# Recognizing a mixed surface on a plant ribose-5-phosphate isomerase

A surface that mixes nonpolar side chains, charges and exposed loop backbone poses a double problem: a binder must cover the greasy parts while compensating polar groups for the water they lose. The probable chloroplastic ribose-5-phosphate isomerase 3 of Arabidopsis thaliana presents such a site, here to a 64-residue minibinder. All structures and binding outcomes below are computed, not measured.

Target sequence: SVALSQDDLKKLAAEKAVEAIKPGMVLGLGTGSTAAFAVDQIGKLLSSGELYDIVGIPTSKRTEEQARSLGIPLVGLDTHPRIDLAIDGADEVDPNLDLVKGRGGALLREKMVEAVADKFIVVADDTKLVTGLGGSGLAMPVEVVQFCWNFNLIRLQDLFKEFGCESKLRVDGDGKPYVTDNSNYIIDLYFKTPLKDGFAAAKEIGKFQGVVEHGLFLGMATSVIIAGKNGVEVMTK

Starting binder: VDDDDDPLALWPRYYRAMQRLQRYRRRNGEDAEPDDDDDDDAFTEEDRRFIEAYEAAQAAAADD

The predicted pose of the binder on its target:
Amino acid sequence: SVALSQDDLKKLAAEKAVEAIKPGMVLGLGTGSTAAFAVDQIGKLLSSGELYDIVGIPTSKRTEEQARSLGIPLVGLDTHPRIDLAIDGADEVDPNLDLVKGRGGALLREKMVEAVADKFIVVADDTKLVTGLGGSGLAMPVEVVQFCWNFNLIRLQDLFKEFGCESKLRVDGDGKPYVTDNSNYIIDLYFKTPLKDGFAAAKEIGKFQGVVEHGLFLGMATSVIIAGKNGVEVMTK
Amino acid sequence: VDDDDDPLALWPRYYRAMQRLQRYRRRNGEDAEPDDDDDDDAFTEEDRRFIEAYEAAQAAAADD
Repeated sequence: SVALSQDDLKKLAAEKAVEAIKPGMVLGLGTGSTAAFAVDQIGKLLSSGELYDIVGIPTSKRTEEQARSLGIPLVGLDTHPRIDLAIDGADEVDPNLDLVKGRGGALLREKMVEAVADKFIVVADDTKLVTGLGGSGLAMPVEVVQFCWNFNLIRLQDLFKEFGCESKLRVDGDGKPYVTDNSNYIIDLYFKTPLKDGFAAAKEIGKFQGVVEHGLFLGMATSVIIAGKNGVEVMTK
Repeated sequence: VDDDDDPLALWPRYYRAMQRLQRYRRRNGEDAEPDDDDDDDAFTEEDRRFIEAYEAAQAAAADD
């Protein structure tokens, strides 16, 4: 067996990020397996009394359920439009601390919450490091309305033809289209070569009618905590 | 396990070299040659070689 699993690494990074929380903060609560460790730790610190006077804004229905089960007080952006600190995972992290996110299906709410955070700490294990976004060989997600989704699937694939893009509709375990918390679909983009200019790519994606949001989280992270088998590295913008 | 076998051991150096490169490109253009400046913040030929080697190694690992 392995002395440190990927879950152990995720937990280390998440627990490090939680150390930045202070009483009185409004927190953005990320979604995914790594973020779940951070939400668990917050719950533990509340239960022990070490942490107090915090409220959280969840980035998904799954995170909302987890946070409620832990006794974390929850609010929303309509009443709390400013967030002191958001903690979330990432699917890719590049040397600009730009990210791919959304493989867990929560990219729209994640981006809404994390975009208004004064500080956004990203937690990840070292398998997420890439030299350029789209370079992992795994999905870069785009959230689209259900209306004529295949039209946008084709347009997204054509847009990124020079990067060898293959686009696919995300499906659930029954083979039916995956439906986000926002009643949208996800088109997953797979690149043979990484993107050269993430900001240009994001701009072009945003021009397509029916695209709601995408998985390029650019210029948003204030620090990234990466856990490897021999320790934790913190990179701050 | 020595530092050469730990991918995270090299990432901080890669990250810092890339930050120097991007600052340099902002001032001088994408294709400008590195300076021989001894300033710790300068983008050097050593940085360029490290970036190229790191990225080549990562590309080779991804093809496996």

Each variant is compared with its parent, the best design so far. Residues numbered up to 64 are the binder's unless stated otherwise, and higher numbers are the target's.

## 1. Positions 1, 11, 22 and 54

Predicted affinity for the variant with valine 1 to isoleucine, tryptophan 11 to phenylalanine, glutamine 22 to serine and tyrosine 54 to serine falls sharply. In the parent, Trp11 on the first helix lies against the target's Asp94, Pro95, Leu129, Val130 and Met235, while Tyr54 on the second meets Thr131. Smaller side chains may cover these poorly, but no reliable complex emerges, and the parent stays.

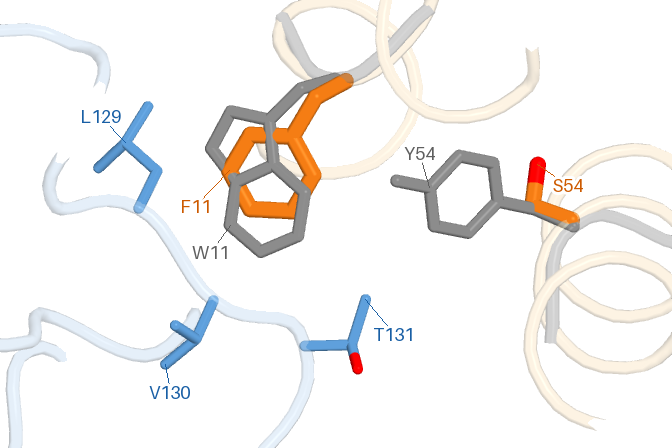
Tryptophan 11 to phenylalanine and tyrosine 54 to serine, with old side chains gray, new ones orange and target Leu129, Val130 and Thr131 blue. Here and below, any dashes link polar atoms that lie close in one sampled model; the discussion ignores those that don't recur across predictions.

## 2. Positions 3, 6, 11 and 24

With aspartate 3 to proline, aspartate 6 to serine, tryptophan 11 to phenylalanine and tyrosine 24 to histidine, affinity will probably decrease greatly. The parent's Asp6 hydrogen-bonds to target Asn230, though near the like-charged Asp126. The variant cannot be placed with confidence; suspicion falls on the recurring Phe11, without proof.

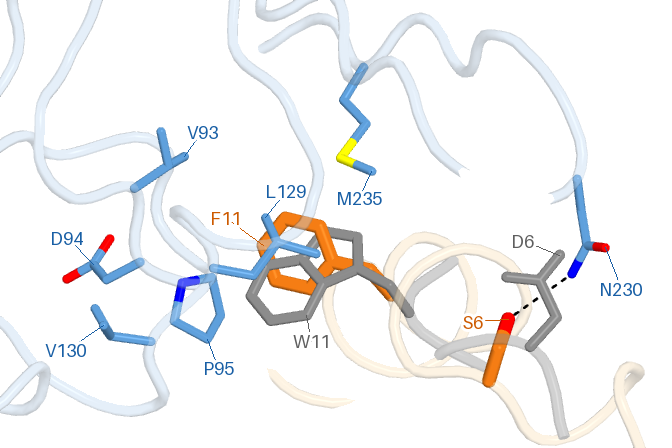
Tryptophan 11 to phenylalanine and aspartate 6 to serine, with target Pro95, Leu129, Asn230 and Met235.

## 3. Positions 11 and 58

After tryptophan 11 to lysine and glutamine 58 to leucine, the binder is expected to hold on far more loosely than the parent. Its placement is uncertain, but a charged amine plausibly suits the largely nonpolar patch around Trp11 poorly. Gln58 had also rested against target Thr131.

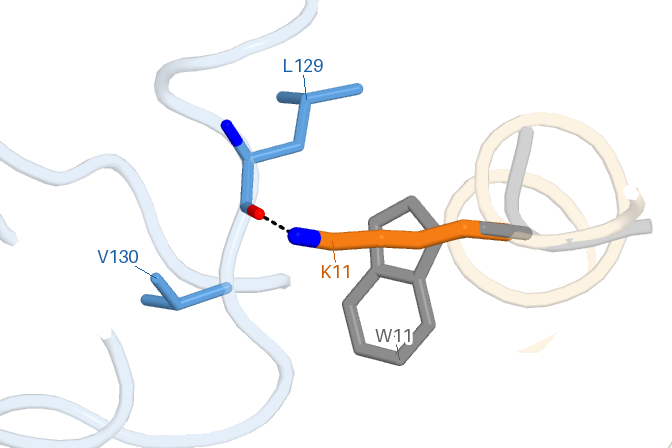
Tryptophan 11 to lysine, with target Leu129 and Val130.

## 4. Position 18

The methionine 18 to tyrosine variant shows improved predicted binding. Met18, on the first helix, touches only the target's Pro95, whereas Tyr18 also reaches Asn96. The broad ring with its polar tip probably covers this loop better, and the variant becomes the parent.

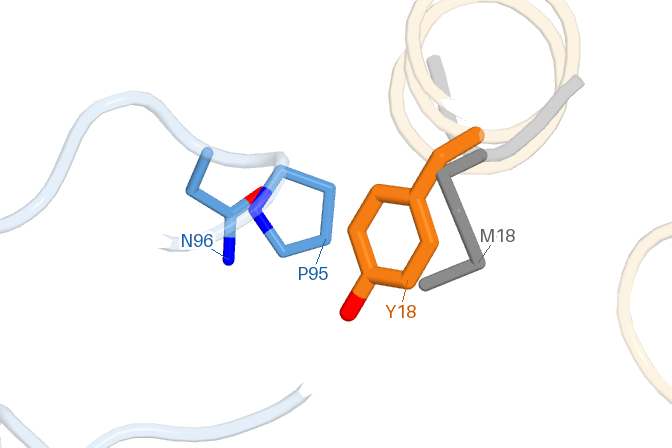
Methionine 18 to tyrosine, with target Pro95 and Asn96.

## 5. Positions 11, 12, 15 and 18

The computed verdict on tryptophan 11 to threonine, proline 12 to tyrosine, tyrosine 15 to phenylalanine and tyrosine 18 to glutamine is essentially unchanged binding. Thr11 retains only target Val130, but the binder shifts: Phe15 takes over much of the tryptophan's patch, and Tyr12 meets Leu129 and hydrogen-bonds to Glu233. The new rings appear to compensate. The parent is retained.

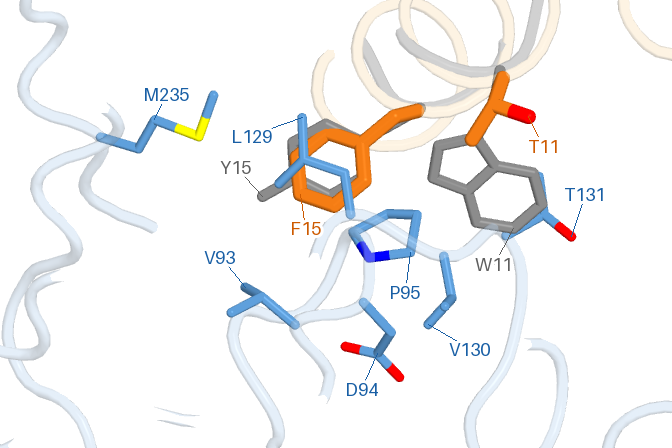
Tyrosine 15 to phenylalanine and tryptophan 11 to threonine, with target Val93, Pro95, Leu129, Val130 and Met235.

## 6. Positions 15 and 62

Predicted affinity for the tyrosine 15 to arginine and alanine 62 to arginine variant goes up slightly. Arg15 keeps the tyrosine's contacts with target Pro95, Leu97, Met235 and Thr236, adding a hydrogen bond to the Pro95 backbone. On the second helix, where alanine had no lasting contact, Arg62 bonds to the backbone of Gly135, Phe191 and Lys192. Arginine's long reach and donor groups likely suit these exposed carbonyls. Both swaps are carried forward.

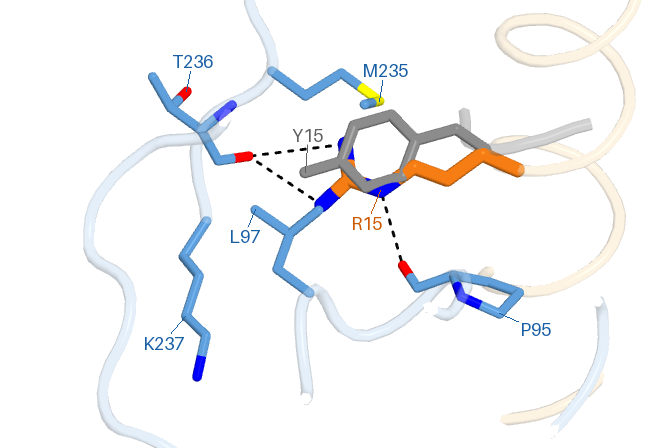
Tyrosine 15 to arginine, with target Pro95, Leu97, Met235 and Thr236.

## 7. Positions 11, 55, 58 and 62

Given tryptophan 11 to methionine, glutamate 55 to glycine, glutamine 58 to leucine and arginine 62 to histidine, affinity will probably decrease slightly. Met11 preserves contact with target Leu129 and Met235, perhaps limiting the damage. Gly55 only grazes Thr131, Leu58 forfeits the glutamine's hydrogen bonds, and His62 trades the arginine's backbone partners for Leu129.

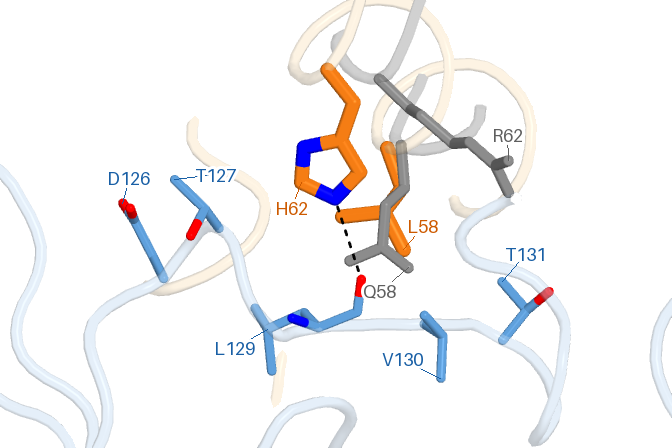
Arginine 62 to histidine and glutamine 58 to leucine, with target Thr127, Leu129, Val130 and Thr131.

## 8. Positions 11 and 12

After tryptophan 11 to threonine and proline 12 to phenylalanine, the modelled binder holds on much more loosely than the parent. No dependable arrangement is found. Thr11 was tolerated in variant 5, but here there is no Phe15 to cover the vacated patch, one possible reason for the difference.

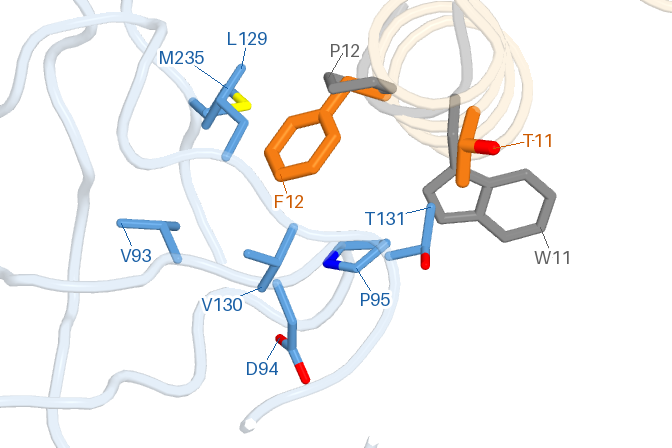
Tryptophan 11 to threonine and proline 12 to phenylalanine, with target Pro95, Leu129, Val130 and Met235.

## 9. Positions 1 and 64

The valine 1 to leucine and aspartate 64 to asparagine variant shows about the same predicted binding. Neither chain end engages the target steadily, before or after, and neither swap is kept.

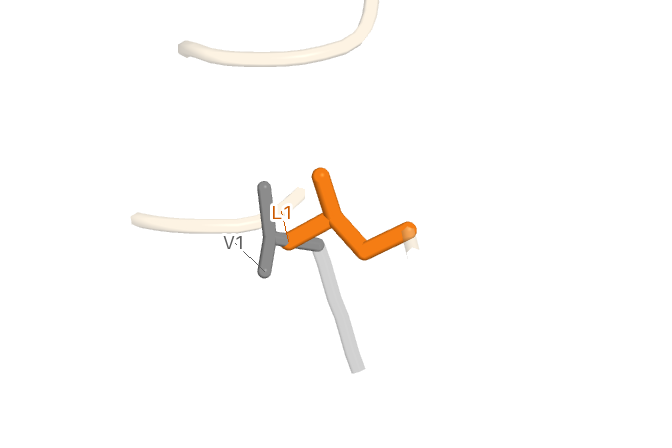
Valine 1 to leucine, with no target residue drawn.

## 10. Position 14

The computed verdict on tyrosine 14 to leucine is greatly reduced binding. From the first helix, Tyr14 spans Pro95 and Thr131 on separate target loops. Leucine may be too short to bridge them, although the variant yields no trustworthy complex to confirm this.

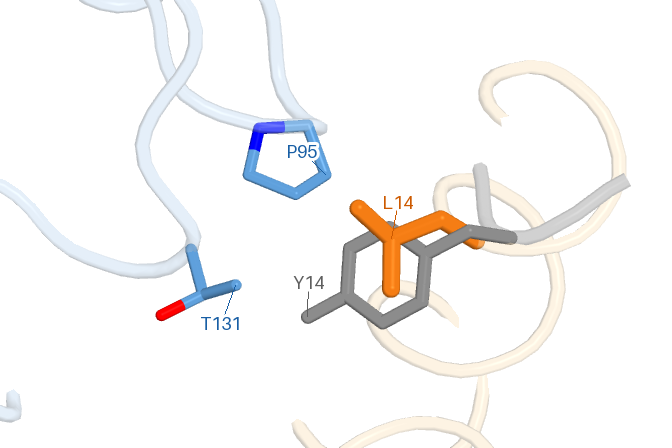
Tyrosine 14 to leucine, with target Pro95 and Thr131.

## 11. Positions 14, 18, 58 and 62

Predicted affinity for the variant combining tyrosine 14 to asparagine, tyrosine 18 to histidine, glutamine 58 to threonine and arginine 62 to leucine drops steeply. Its docking is unresolved. Losing the Tyr14 bridge could suffice, but leucine also cannot make Arg62's hydrogen bonds.

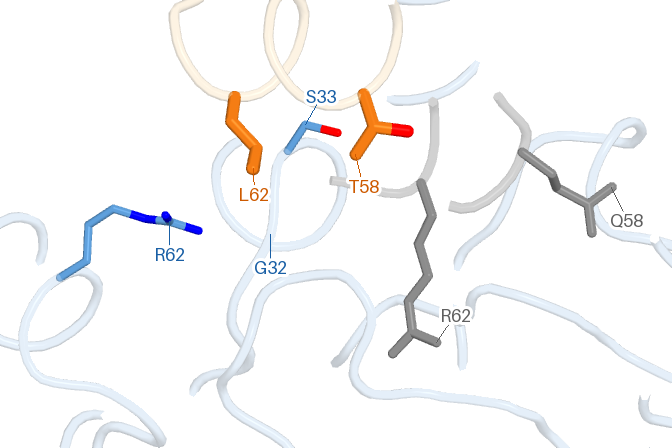
Binder arginine 62 to leucine and glutamine 58 to threonine, with the target's own Gly32, Ser33 and Arg62.

## 12. Position 11

On swapping tryptophan 11 to tyrosine, affinity will probably decrease greatly. No convincing bound position remains. This lone swap shows that an aromatic ring is not enough. Tyrosine may match the patch around target Leu129 and Met235 less well than the wider indole or a flexible methionine.

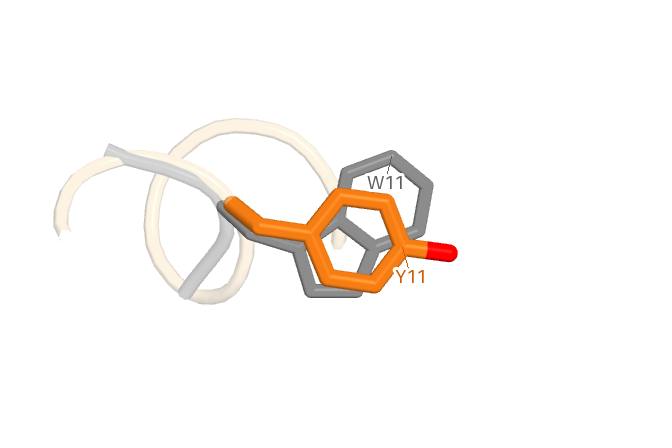
Tryptophan 11 to tyrosine, with no target residue drawn.

## 13. Positions 12, 16, 28 and 57

After proline 12 to methionine, arginine 16 to lysine, asparagine 28 to phenylalanine and alanine 57 to serine, the binder is predicted to hold on more tightly than the parent. Met12 lies against target Glu233, which proline only brushed; the other swaps make no lasting contact. Trp11 gains a hydrogen bond to the Val130 backbone and Tyr18 to Asn96, although Trp11 and Gln58 give up some contacts. Met12 is a plausible but unproven cause, and all four swaps enter the parent.

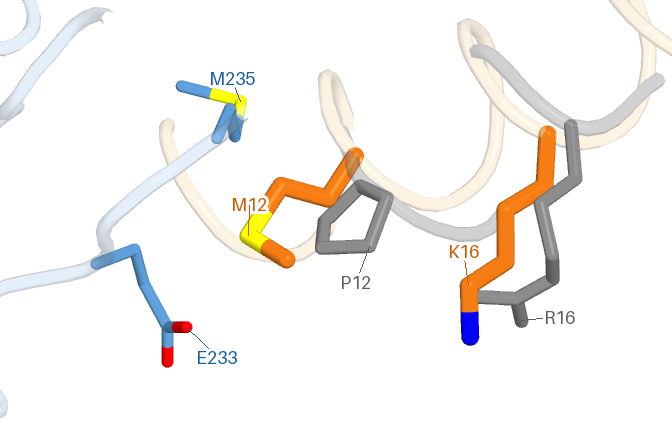
Proline 12 to methionine and arginine 16 to lysine, with target Glu233 and Met235.

## 14. Positions 11, 15, 34 and 62

The variant with tryptophan 11 to isoleucine, arginine 15 to phenylalanine, proline 34 to glycine and arginine 62 to aspartate shows reduced predicted binding. The binder shifts, and Phe15 again occupies the tryptophan's patch. However, both arginines' bonds to the target backbone disappear, and new salt bridges from Asp3 and Asp6 to Lys229 apparently do not make up the loss.

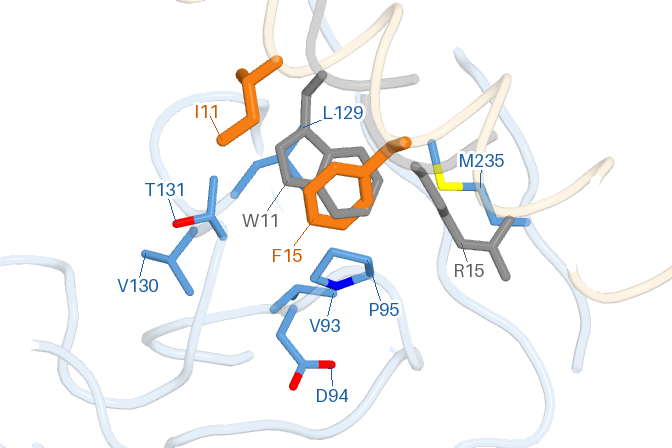
Arginine 15 to phenylalanine and tryptophan 11 to isoleucine, with target Pro95, Leu129, Val130 and Met235.

## 15. Positions 8 and 15

The computed verdict on leucine 8 to arginine and arginine 15 to phenylalanine is much weaker binding. Leu8 normally sits against Ile226 and Glu233 on the target's strands. Burying a charge there may be costly, and Phe15 cannot supply the arginine's hydrogen bonds, but the geometry is too uncertain to say more.

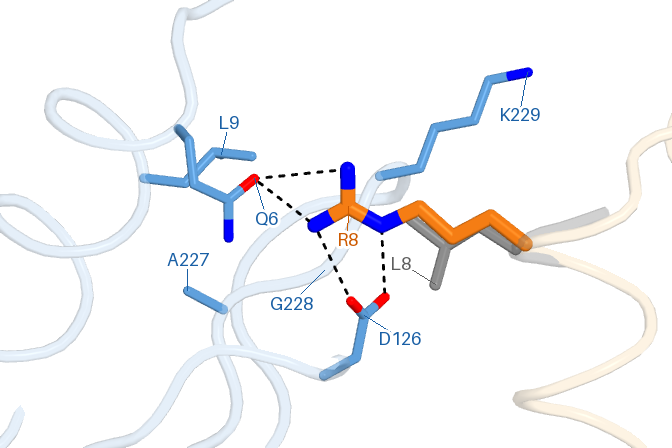
Leucine 8 to arginine, with target Asp126, Ala227, Gly228 and Lys229.

## 16. Positions 5 and 8

Predicted affinity for the aspartate 5 to tyrosine and leucine 8 to isoleucine variant goes down slightly. Tyr5 keeps its main-chain hydrogen bond to target Lys229, and Ile8 retains the leucine's partners while adding Asp126. Tyr18 loses its bond to Asn96, but the contacts do not clearly explain the decline.

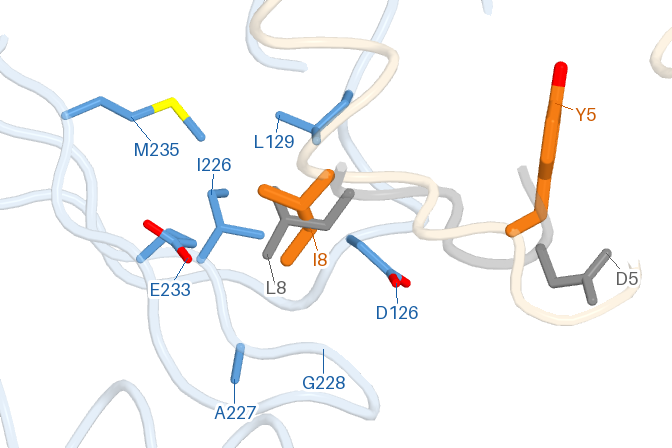
Leucine 8 to isoleucine and aspartate 5 to tyrosine, with target Asp126, Ile226 and Glu233.

## What the target wants

The best design is variant 13, which inherits the swaps of variants 4 and 6. It is predicted to bind far better than the start, with moderate confidence in the modelled interface.

Final binder: VDDDDDPLALWMRYRKAYQRLQRYRRRFGEDAEPDDDDDDDAFTEEDRRFIEAYEASQAAARDD

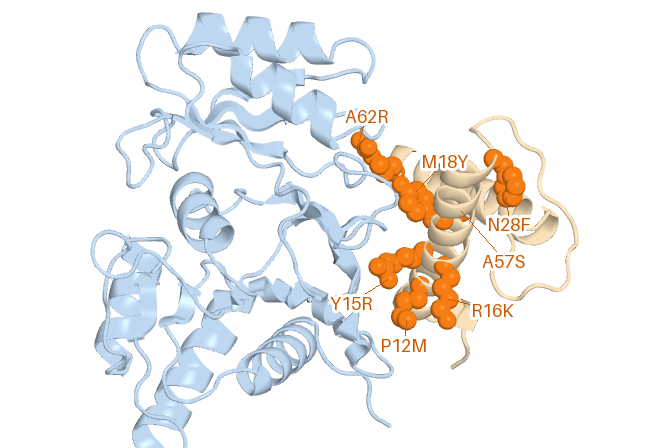
The final complex, with the target pale blue, the binder pale orange and side chains that differ from the start as orange spheres.

The predictions favor a first helix that covers the target's nonpolar surface: Leu8 against Ile226, Trp11 among Pro95, Leu129 and Met235, and Tyr14 between Pro95 and Thr131. Around this core they favor reach and hydrogen bonding, with Tyr18 at Asn96 and, modestly and as a pair, Arg15 and Arg62 at exposed backbone. Met12 beside Glu233 may help, while Tyr54, Glu55 and Gln58 gather around Thr131.

They disfavor shortening Tyr14 and, less certainly, putting a charge at position 8 or removing the arginines' donor groups. Replacing Trp11 is usually costly, even with another aromatic residue, and breaks even only in a variant where neighboring rings take over its patch.